Designing a minibinder against a Caballeronia host attachment protein

The target is a host attachment protein from an unclassified Caballeronia, possibly just one domain of it.

Target sequence: MTAITWVLAADDSRARIFETRGLKLDLRQIEELRNPAPRAPQSNERDRQFAKTVAEMLERSRVNHRFDRLRLAVEPRFLGTLREYLSIEIQKLVHEDASEDSAGMSARRPF

Starting binder: MSELKIEFKSPEQLFDAFLDFVSLYFILLRSSSGEEKKELEKIFDAAIKEFERESKKLKKEEERRRKKQ

Predicted structure:
Amino acid sequence: MTAITWVLAADDSRARIFETRGLKLDLRQIEELRNPAPRAPQSNERDRQFAKTVAEMLERSRVNHRFDRLRLAVEPRFLGTLREYLSIEIQKLVHEDASEDSAGMSARRPF
Amino acid sequence: MSELKIEFKSPEQLFDAFLDFVSLYFILLRSSSGEEKKELEKIFDAAIKEFERESKKLKKEEERRRKKQ
Repeated sequence: MTAITWVLAADDSRARIFETRGLKLDLRQIEELRNPAPRAPQSNERDRQFAKTVAEMLERSRVNHRFDRLRLAVEPRFLGTLREYLSIEIQKLVHEDASEDSAGMSARRPF
Repeated sequence: MSELKIEFKSPEQLFDAFLDFVSLYFILLRSSSGEEKKELEKIFDAAIKEFERESKKLKKEEERRRKKQ
């Protein structure tokens, strides 16, 4: 079967999922989440709540086998917050997929 | 303000360019203010559509090549 790769492009206000298949064919946006809380200075709680929502969506999608590979293209400050809420399985997958670009073969679910 | 006009020779090249573009966008967005952010978001949205169009073009070219062999 053709491997499905997701790219998460996100910051504290919006998270978008792009999907491509196999040898990077058919790149398209398939999902968008918007942070419903208005941006406010010094509002770490706003960012944490959105990060939880994004992390939960990724974990649901992983469990439902919506993707085989995951790349994060996340604004650096929000990435720090998001990583606090990513499941261990998502974190391992992101690490392995980044390493695959330089190292060759990867296991889909190495656990 | 020009549209993104770069054509890609392979889906892999397009994918790598897309990732680089997203990374650059977030760097620029972090250092911008309210009205600048809105303008950057418009540019990003337009660029996304161009990446999607080019990706469809490459997919159709690959399908045509295989079927017309």

Every structure described here, and every conclusion about binding, comes from computation rather than measurement.

Mutant 1. Binder Glu12 to Met, Phe15 to Leu and Phe44 to Tyr: predicted affinity falls sharply. In the starting design, Phe15 on the first helix lies against target Val7, Thr20 and Lys24, Glu12 only grazes target Leu23 and Lys24, and Phe44 on the second helix rests on target Arg16. The mutant cannot be placed reliably on the target. Losing the broad ring of Phe15 is a plausible cause, though the mutations are not separated. The starting design remains the current lead.

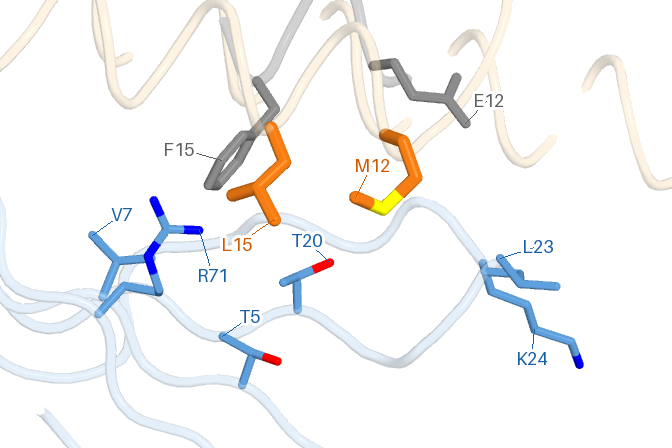
Phe15 to Leu and Glu12 to Met near target Val7, Thr20, Leu23 and Lys24, with old side chains in gray, new ones in orange and target residues in blue. Here and below, any dashes link polar atoms that lie close in one sampled model; the discussion ignores those that don't recur across predictions.

Mutant 2. Binder Leu14 to Arg, Phe18 to Arg and Ser55 to Pro give what is expected to be a much weaker binder. All three original residues touch target Leu27; binder Phe18 also meets the target's own Phe18, and Ser55 hydrogen-bonds to the backbone of target Asp26 and Leu27. No dependable complex emerges. Charges on a hydrophobic patch could explain this, as could a proline that removes the hydroxyl and strains the helix.

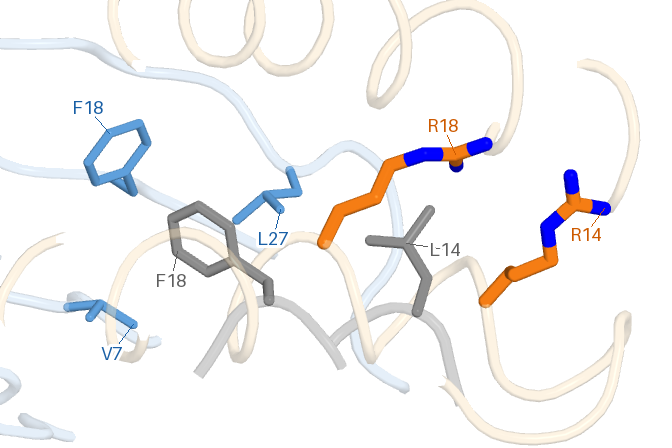
Phe18 to Arg and Leu14 to Arg, overlaid on the earlier pose, with target Val7, Phe18 and Leu27.

Mutant 3. With binder Phe18 to Ile and Glu52 to Gln, predicted binding is greatly reduced. In the current lead, Glu52 leans on target Arg28 and hydrogen-bonds to the backbone of target Gln29. Glutamine keeps the shape but drops the charge, while isoleucine is hydrophobic but may not reach target Phe18 and Leu27 as the ring does. The mutant's position is too uncertain to tell which matters.

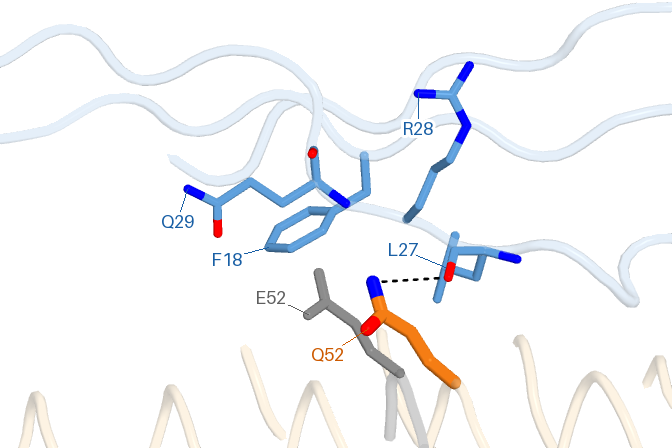
Glu52 to Gln beside target Leu27, Arg28 and Gln29.

Mutant 4. The combination of binder Glu12 to Arg, Leu29 to Trp and Lys59 to Arg is predicted to be strongly deleterious. Lys59 originally forms a salt bridge with target Asp26, whereas Glu12 and Leu29 are peripheral, the latter just brushing target Asp11. Arginine could in principle keep that bridge, so the old contacts do not readily explain why no credible binding mode is found.

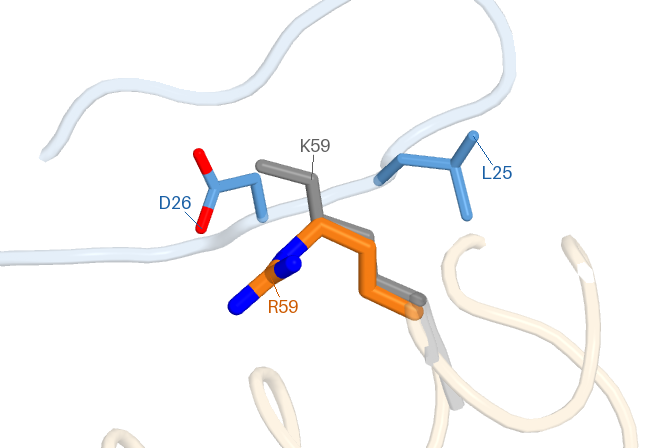
Lys59 to Arg, overlaid on the earlier pose, with target Leu25 and Asp26.

Mutant 5. After binder Pro11 to Glu, Phe18 to Leu and Leu29 to Asp, predicted affinity decreases steeply. In the current lead, Pro11 sits against Lys24 and Leu25 in a target loop. The model cannot settle on a complex for the mutant. Removing the ring at position 18 is again a suspect, but Asp29 might also be repelled by target Asp11.

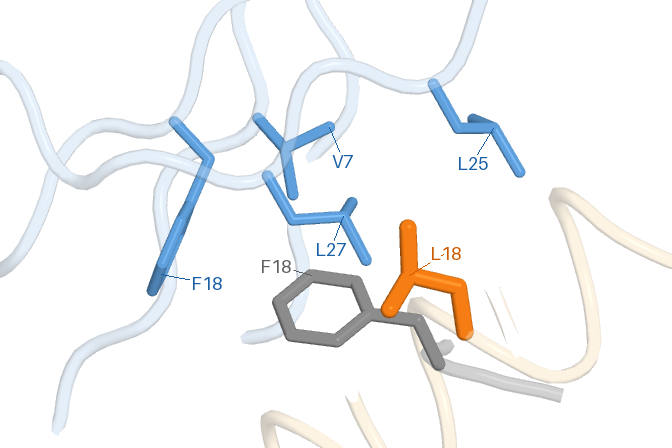
Phe18 to Leu with target Val7, Phe18, Leu25 and Leu27.

Mutant 6. Binder Leu29 to Thr and Glu52 to Tyr are together predicted to be highly deleterious. The mutant has no trustworthy placement. Since Leu29 hardly engages the target, the likelier inference is that Glu52 matters: a carboxylate suits a backbone hydrogen bond at target Gln29, next to the positive target Arg28. An effect of threonine on the first helix cannot be excluded.

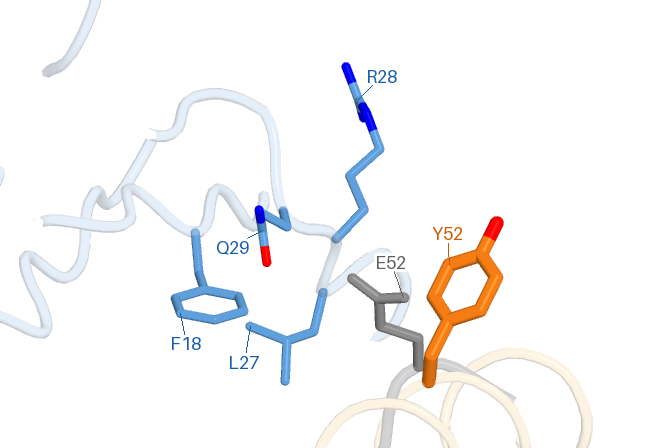
Glu52 to Tyr near target Phe18, Arg28 and Gln29.

Mutant 7. Binder Glu12 to Val and Val22 to Leu leave predicted binding essentially unchanged. Val12 stays on the fringe of target Leu23 and Lys24. Leu22 keeps valine's contact with target Ala73 and extends to target Ala9. These small alanines apparently leave room for a longer side chain, but the added contact brings no evident gain, and neither mutation is kept.

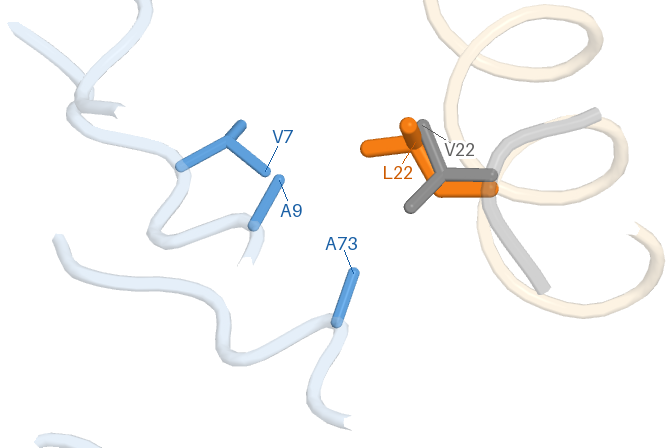
Val22 to Leu over target Val7, Ala9 and Ala73.

Mutant 8. With binder Phe15 to Ala and Ser55 to Glu, predicted affinity falls a long way. No reliable complex is obtained, and both mutations are suspect. Alanine removes the ring that covers target Val7, Thr20 and Lys24. Glutamate replaces a small hydroxyl bonded to the target backbone with a long acidic group close to target Asp26.

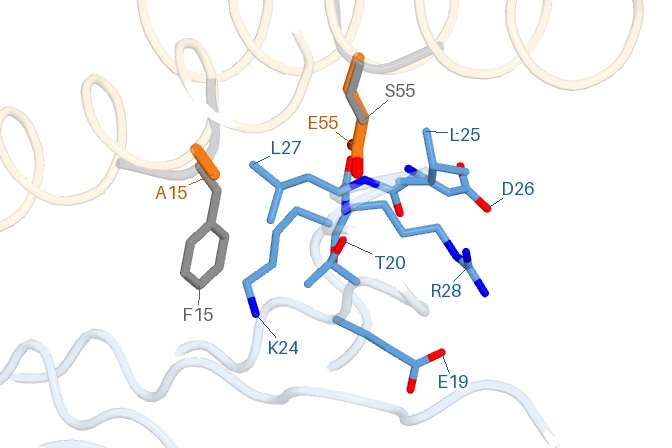
Ser55 to Glu and Phe15 to Ala, overlaid on the earlier pose, with target Thr20, Lys24, Asp26 and Leu27.

Mutant 9. Binder Pro11 to Ala, Leu14 to Val and Ile48 to Leu yield what is expected to be a far weaker binder. Ala11 keeps target Leu25 but lets go of Lys24, and the shorter Val14 no longer reaches target Leu27. Leu48 retains target Phe18 and adds Arg16. Elsewhere, binder Glu12 gains a salt bridge with target Lys24, and Glu52 settles against target Gln29. These gains seem not to offset the thinner packing on the target loop.

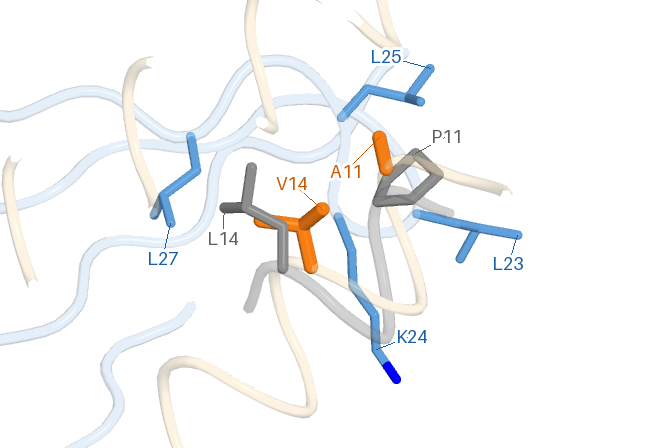
Pro11 to Ala and Leu14 to Val beside target Lys24, Leu25 and Leu27.

Mutant 10. With binder Ile27 to Lys and Phe44 to Tyr, predicted affinity rises. Position 27 has no persistent target contact before or after, and Tyr44 rests on target Arg16 as phenylalanine did. The new contacts are elsewhere: binder Phe15 reaches target Arg71, and Ile48 reaches target Arg16. A subtle reseating of the helices is possible, but the contacts do not show which mutation helps. Both are carried forward in the new current lead.

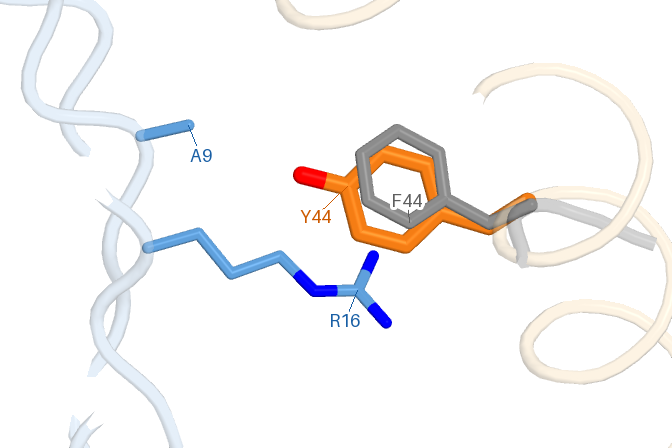
Phe44 to Tyr with target Ala9 and Arg16.

Mutant 11. Predicted binding is severely reduced by binder Leu19 to Arg and Asp45 to Tyr. In the current lead, Leu19 covers target Val7, and Asp45 forms salt bridges with target Arg14 and Arg16. The mutations put a charge on a nonpolar strand surface and take one away from a basic site. Either could account for the lack of a well-defined complex.

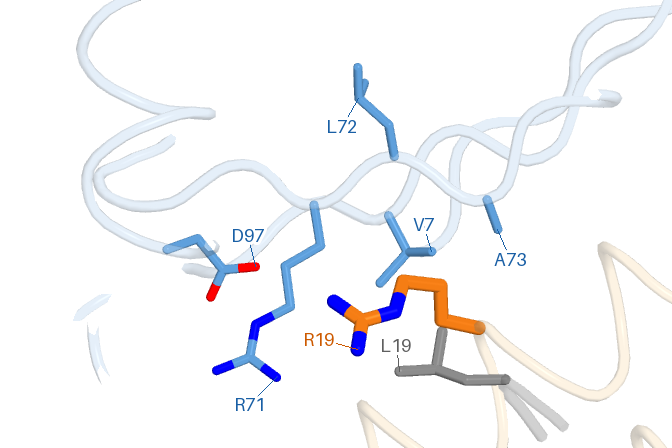
Leu19 to Arg near target Val7, Arg71 and Ala73.

Mutant 12. Binder Ser23 to Pro, Leu24 to Lys and Phe26 to Leu are jointly predicted to be beneficial. Pro23 meets target Ala73, where serine had no lasting contact, and position 24 stays off the interface. Leu26 keeps target Ala10, Asp11 and Glu75 but gives up Ala9 and Val74. Along the same helix, Phe15 gains target Thr5, Phe18 gains target Val7 and Leu19 gains target Arg71, while binder Tyr44 and Ile48 ease off target Arg16. Proline often bends a helix, and together with the smaller leucine it may let this one lie closer to the target's strands. No mutation can be credited alone, and all three pass into the new current lead.

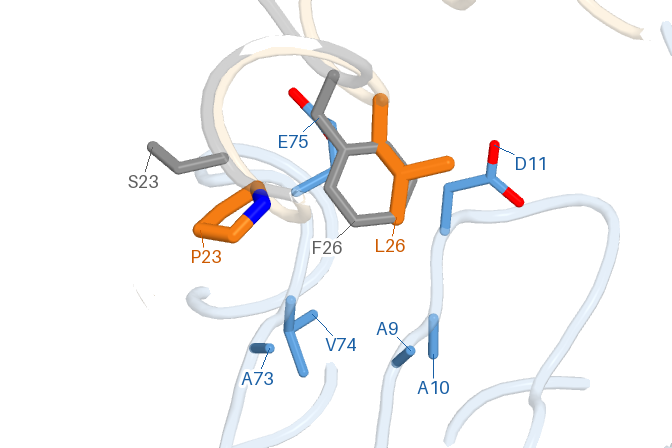
Phe26 to Leu and Ser23 to Pro with target Ala10, Asp11, Ala73 and Glu75.

Mutant 13. On making binder Arg30 to Lys, Glu41 to Asp and Ile48 to Ala, predicted affinity decreases greatly. In the current lead, Arg30 forms a salt bridge with target Asp12 and lies against target Glu75 and Arg77, despite the like charges of target Arg77 and Arg39 nearby. Ile48 covers target Phe18, and Glu41 has no stable partner. The mutant cannot be positioned with confidence, perhaps because lysine lacks arginine's flat guanidinium group or because alanine uncovers the target ring.

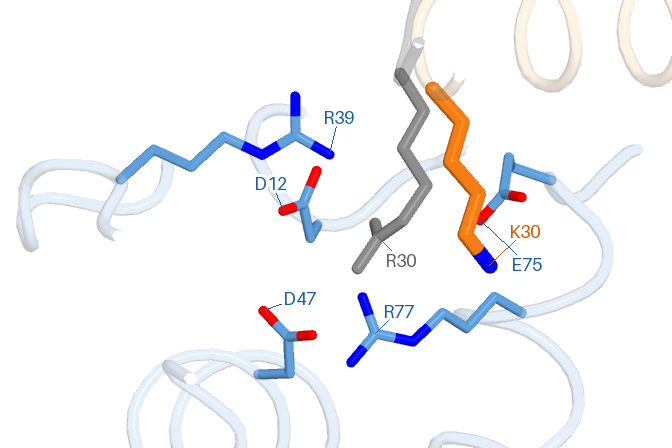
Arg30 to Lys, overlaid on the earlier pose, with target Asp12, Arg39, Glu75 and Arg77.

Mutant 14. Binder Leu29 to Lys, Arg30 to Lys and Tyr44 to Phe make for an expected much weaker binder. Lys29 gains a salt bridge with target Asp11, binder Glu41 gains one with target Arg14, and Phe44 presses on target Arg16, which tyrosine only skims. Lys30, however, loses the Asp12 bridge and the packing against target Arg77, while staying near its charge and touching target Glu75. The new salt bridges apparently do not compensate.

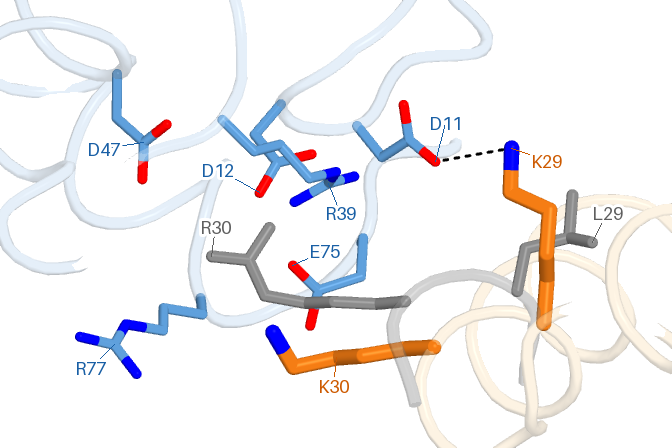
Arg30 to Lys and Leu29 to Lys with target Asp11, Asp12, Glu75 and Arg77.

Mutant 15. The set of binder Phe18 to Tyr, Arg30 to Lys and Asp45 to Ser is predicted to be very deleterious. No convincing complex is found. Tyrosine would bring a hydroxyl among the nonpolar target Val7, Phe18 and Leu27, and serine cannot form salt bridges with target Arg14 and Arg16. With Arg30 also replaced, the cause cannot be assigned.

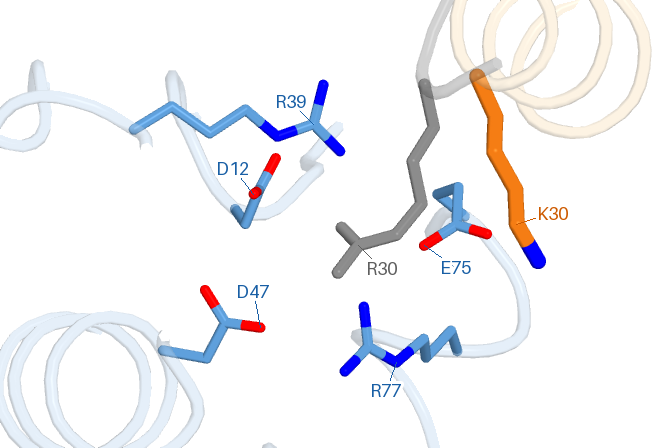
Arg30 to Lys, overlaid on the earlier pose, near target Asp12, Glu75 and Arg77.

Mutant 16. Binder Ser2 to Asn and Tyr44 to Phe are predicted to be about neutral. Position 2, in the terminal loop, stays clear of the target. Phe44 restores packing on target Arg16, whereas Tyr44 only lightly contacts target Ala9, Arg14 and Arg16. Either ring seems acceptable here, which suggests that this mutation is not the main problem in mutant 14. The current lead is retained.

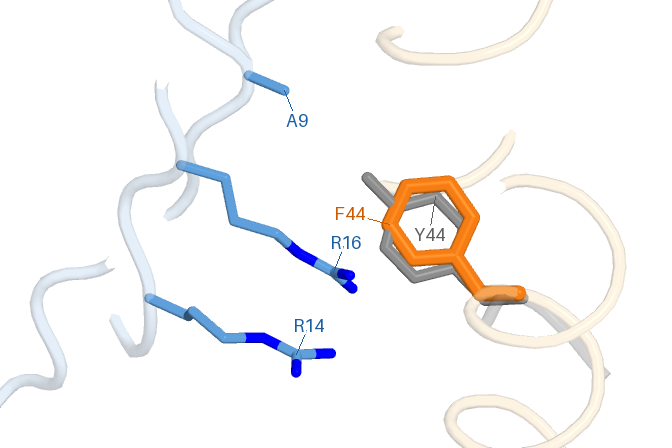
Tyr44 to Phe with target Ala9, Arg14 and Arg16.

Mutant 17. With binder Phe15 to Trp and Arg30 to Trp, predicted affinity falls drastically. In the current lead, Phe15 is surrounded by target Thr5, Val7, Thr20, Lys24 and Arg71. Smaller residues here have also accompanied large predicted losses, so the site may be sized for phenylalanine. Trp30 also forfeits the charge that pairs with target Asp12, and the unresolved binding mode leaves both explanations open.

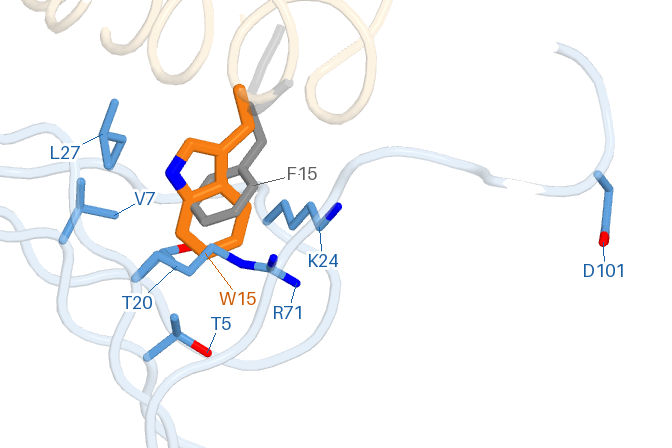
Phe15 to Trp among target Thr5, Val7, Thr20, Lys24 and Arg71.

Mutant 18. Predicted binding is roughly unchanged by binder Glu41 to Asp and Ile43 to Tyr. Asp41 forms a new salt bridge with target Arg14, and position 43 remains away from the target. The bridge may add little because binder Asp45 already engages that arginine. Neither mutation is kept, but the result points away from Asp41 as the cause in mutant 13.

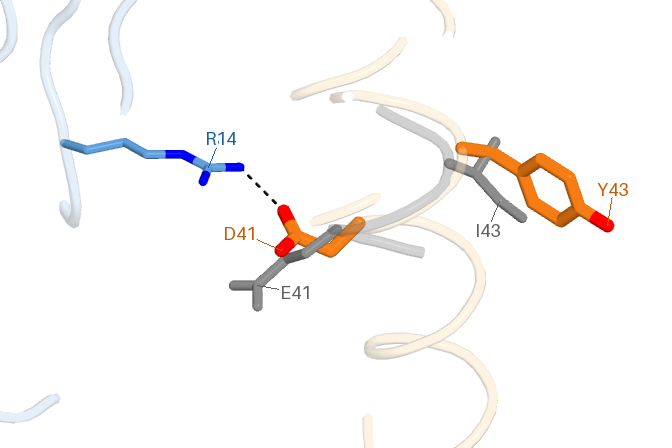
Glu41 to Asp and Ile43 to Tyr, shown with target Arg14.

Mutant 19. With binder Pro11 to Ala, Arg30 to Lys and Glu52 to Met, predicted affinity decreases sharply. Ala11 still touches target Lys24 and Leu25, and Lys30 this time keeps the salt bridge with target Asp12 and the packing on Glu75 and Arg77. Met52 lies against target Phe18 and Gln29 but loses the backbone hydrogen bond and the contact with target Arg28. Binder Lys59 gains target Leu25, while Phe15 loses target Arg71. The changes at position 52 offer the clearest explanation, and a broken Asp12 bridge cannot account for every poor Lys30 result.

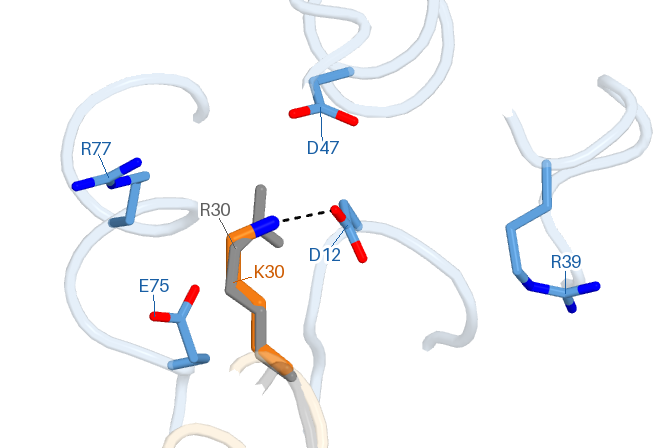
Arg30 to Lys among target Asp12, Arg39, Glu75 and Arg77.

The best design overall is mutant 12, which carries Ser23 to Pro, Leu24 to Lys, Phe26 to Leu, Ile27 to Lys and Phe44 to Tyr. It is expected to be a much stronger binder than the starting design, and its interface is modelled with confidence.

Final binder: MSELKIEFKSPEQLFDAFLDFVPKYLKLLRSSSGEEKKELEKIYDAAIKEFERESKKLKKEEERRRKKQ

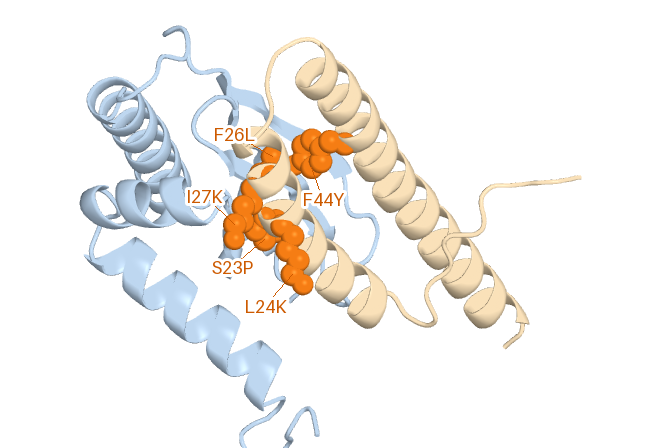
The whole final complex, with the target in pale blue, the binder in pale orange and side chains that differ from the start as orange spheres.

The predictions favor a binder whose first helix lays hydrophobic side chains across the target's strands and adjoining loop. Phenylalanine is preferred at position 15, between target Val7, Thr20 and Lys24, and at position 18, against target Val7, Phe18 and Leu27. Pro11 on the target loop and Leu19 on target Val7 flank them. Valine or leucine suits position 22, and Pro23 with Leu26 belongs to the favored combination near target Ala73 and Ala10. Lys27 touches target Pro76 in the final model, and arginine is preferred at position 30, by target Asp12 and Glu75.

On the second helix, the predictions favor Ile48 over target Phe18 and well-matched polar groups: Asp45 for target Arg14 and Arg16, Glu52 and Ser55 for the exposed target backbone from Asp26 to Gln29, and Lys59 for target Asp26. Position 44 accepts phenylalanine or tyrosine.

Because mutations were always made in groups, these preferences are inferences. The predictions argue against resizing either central phenylalanine, putting charges on the hydrophobic face, or replacing Arg30, Asp45, Glu52 or Ser55. Even swaps that look conservative appear repeatedly in mutants with large predicted losses, and extra salt bridges at the rim are no substitute for keeping the central packing and backbone hydrogen bonds.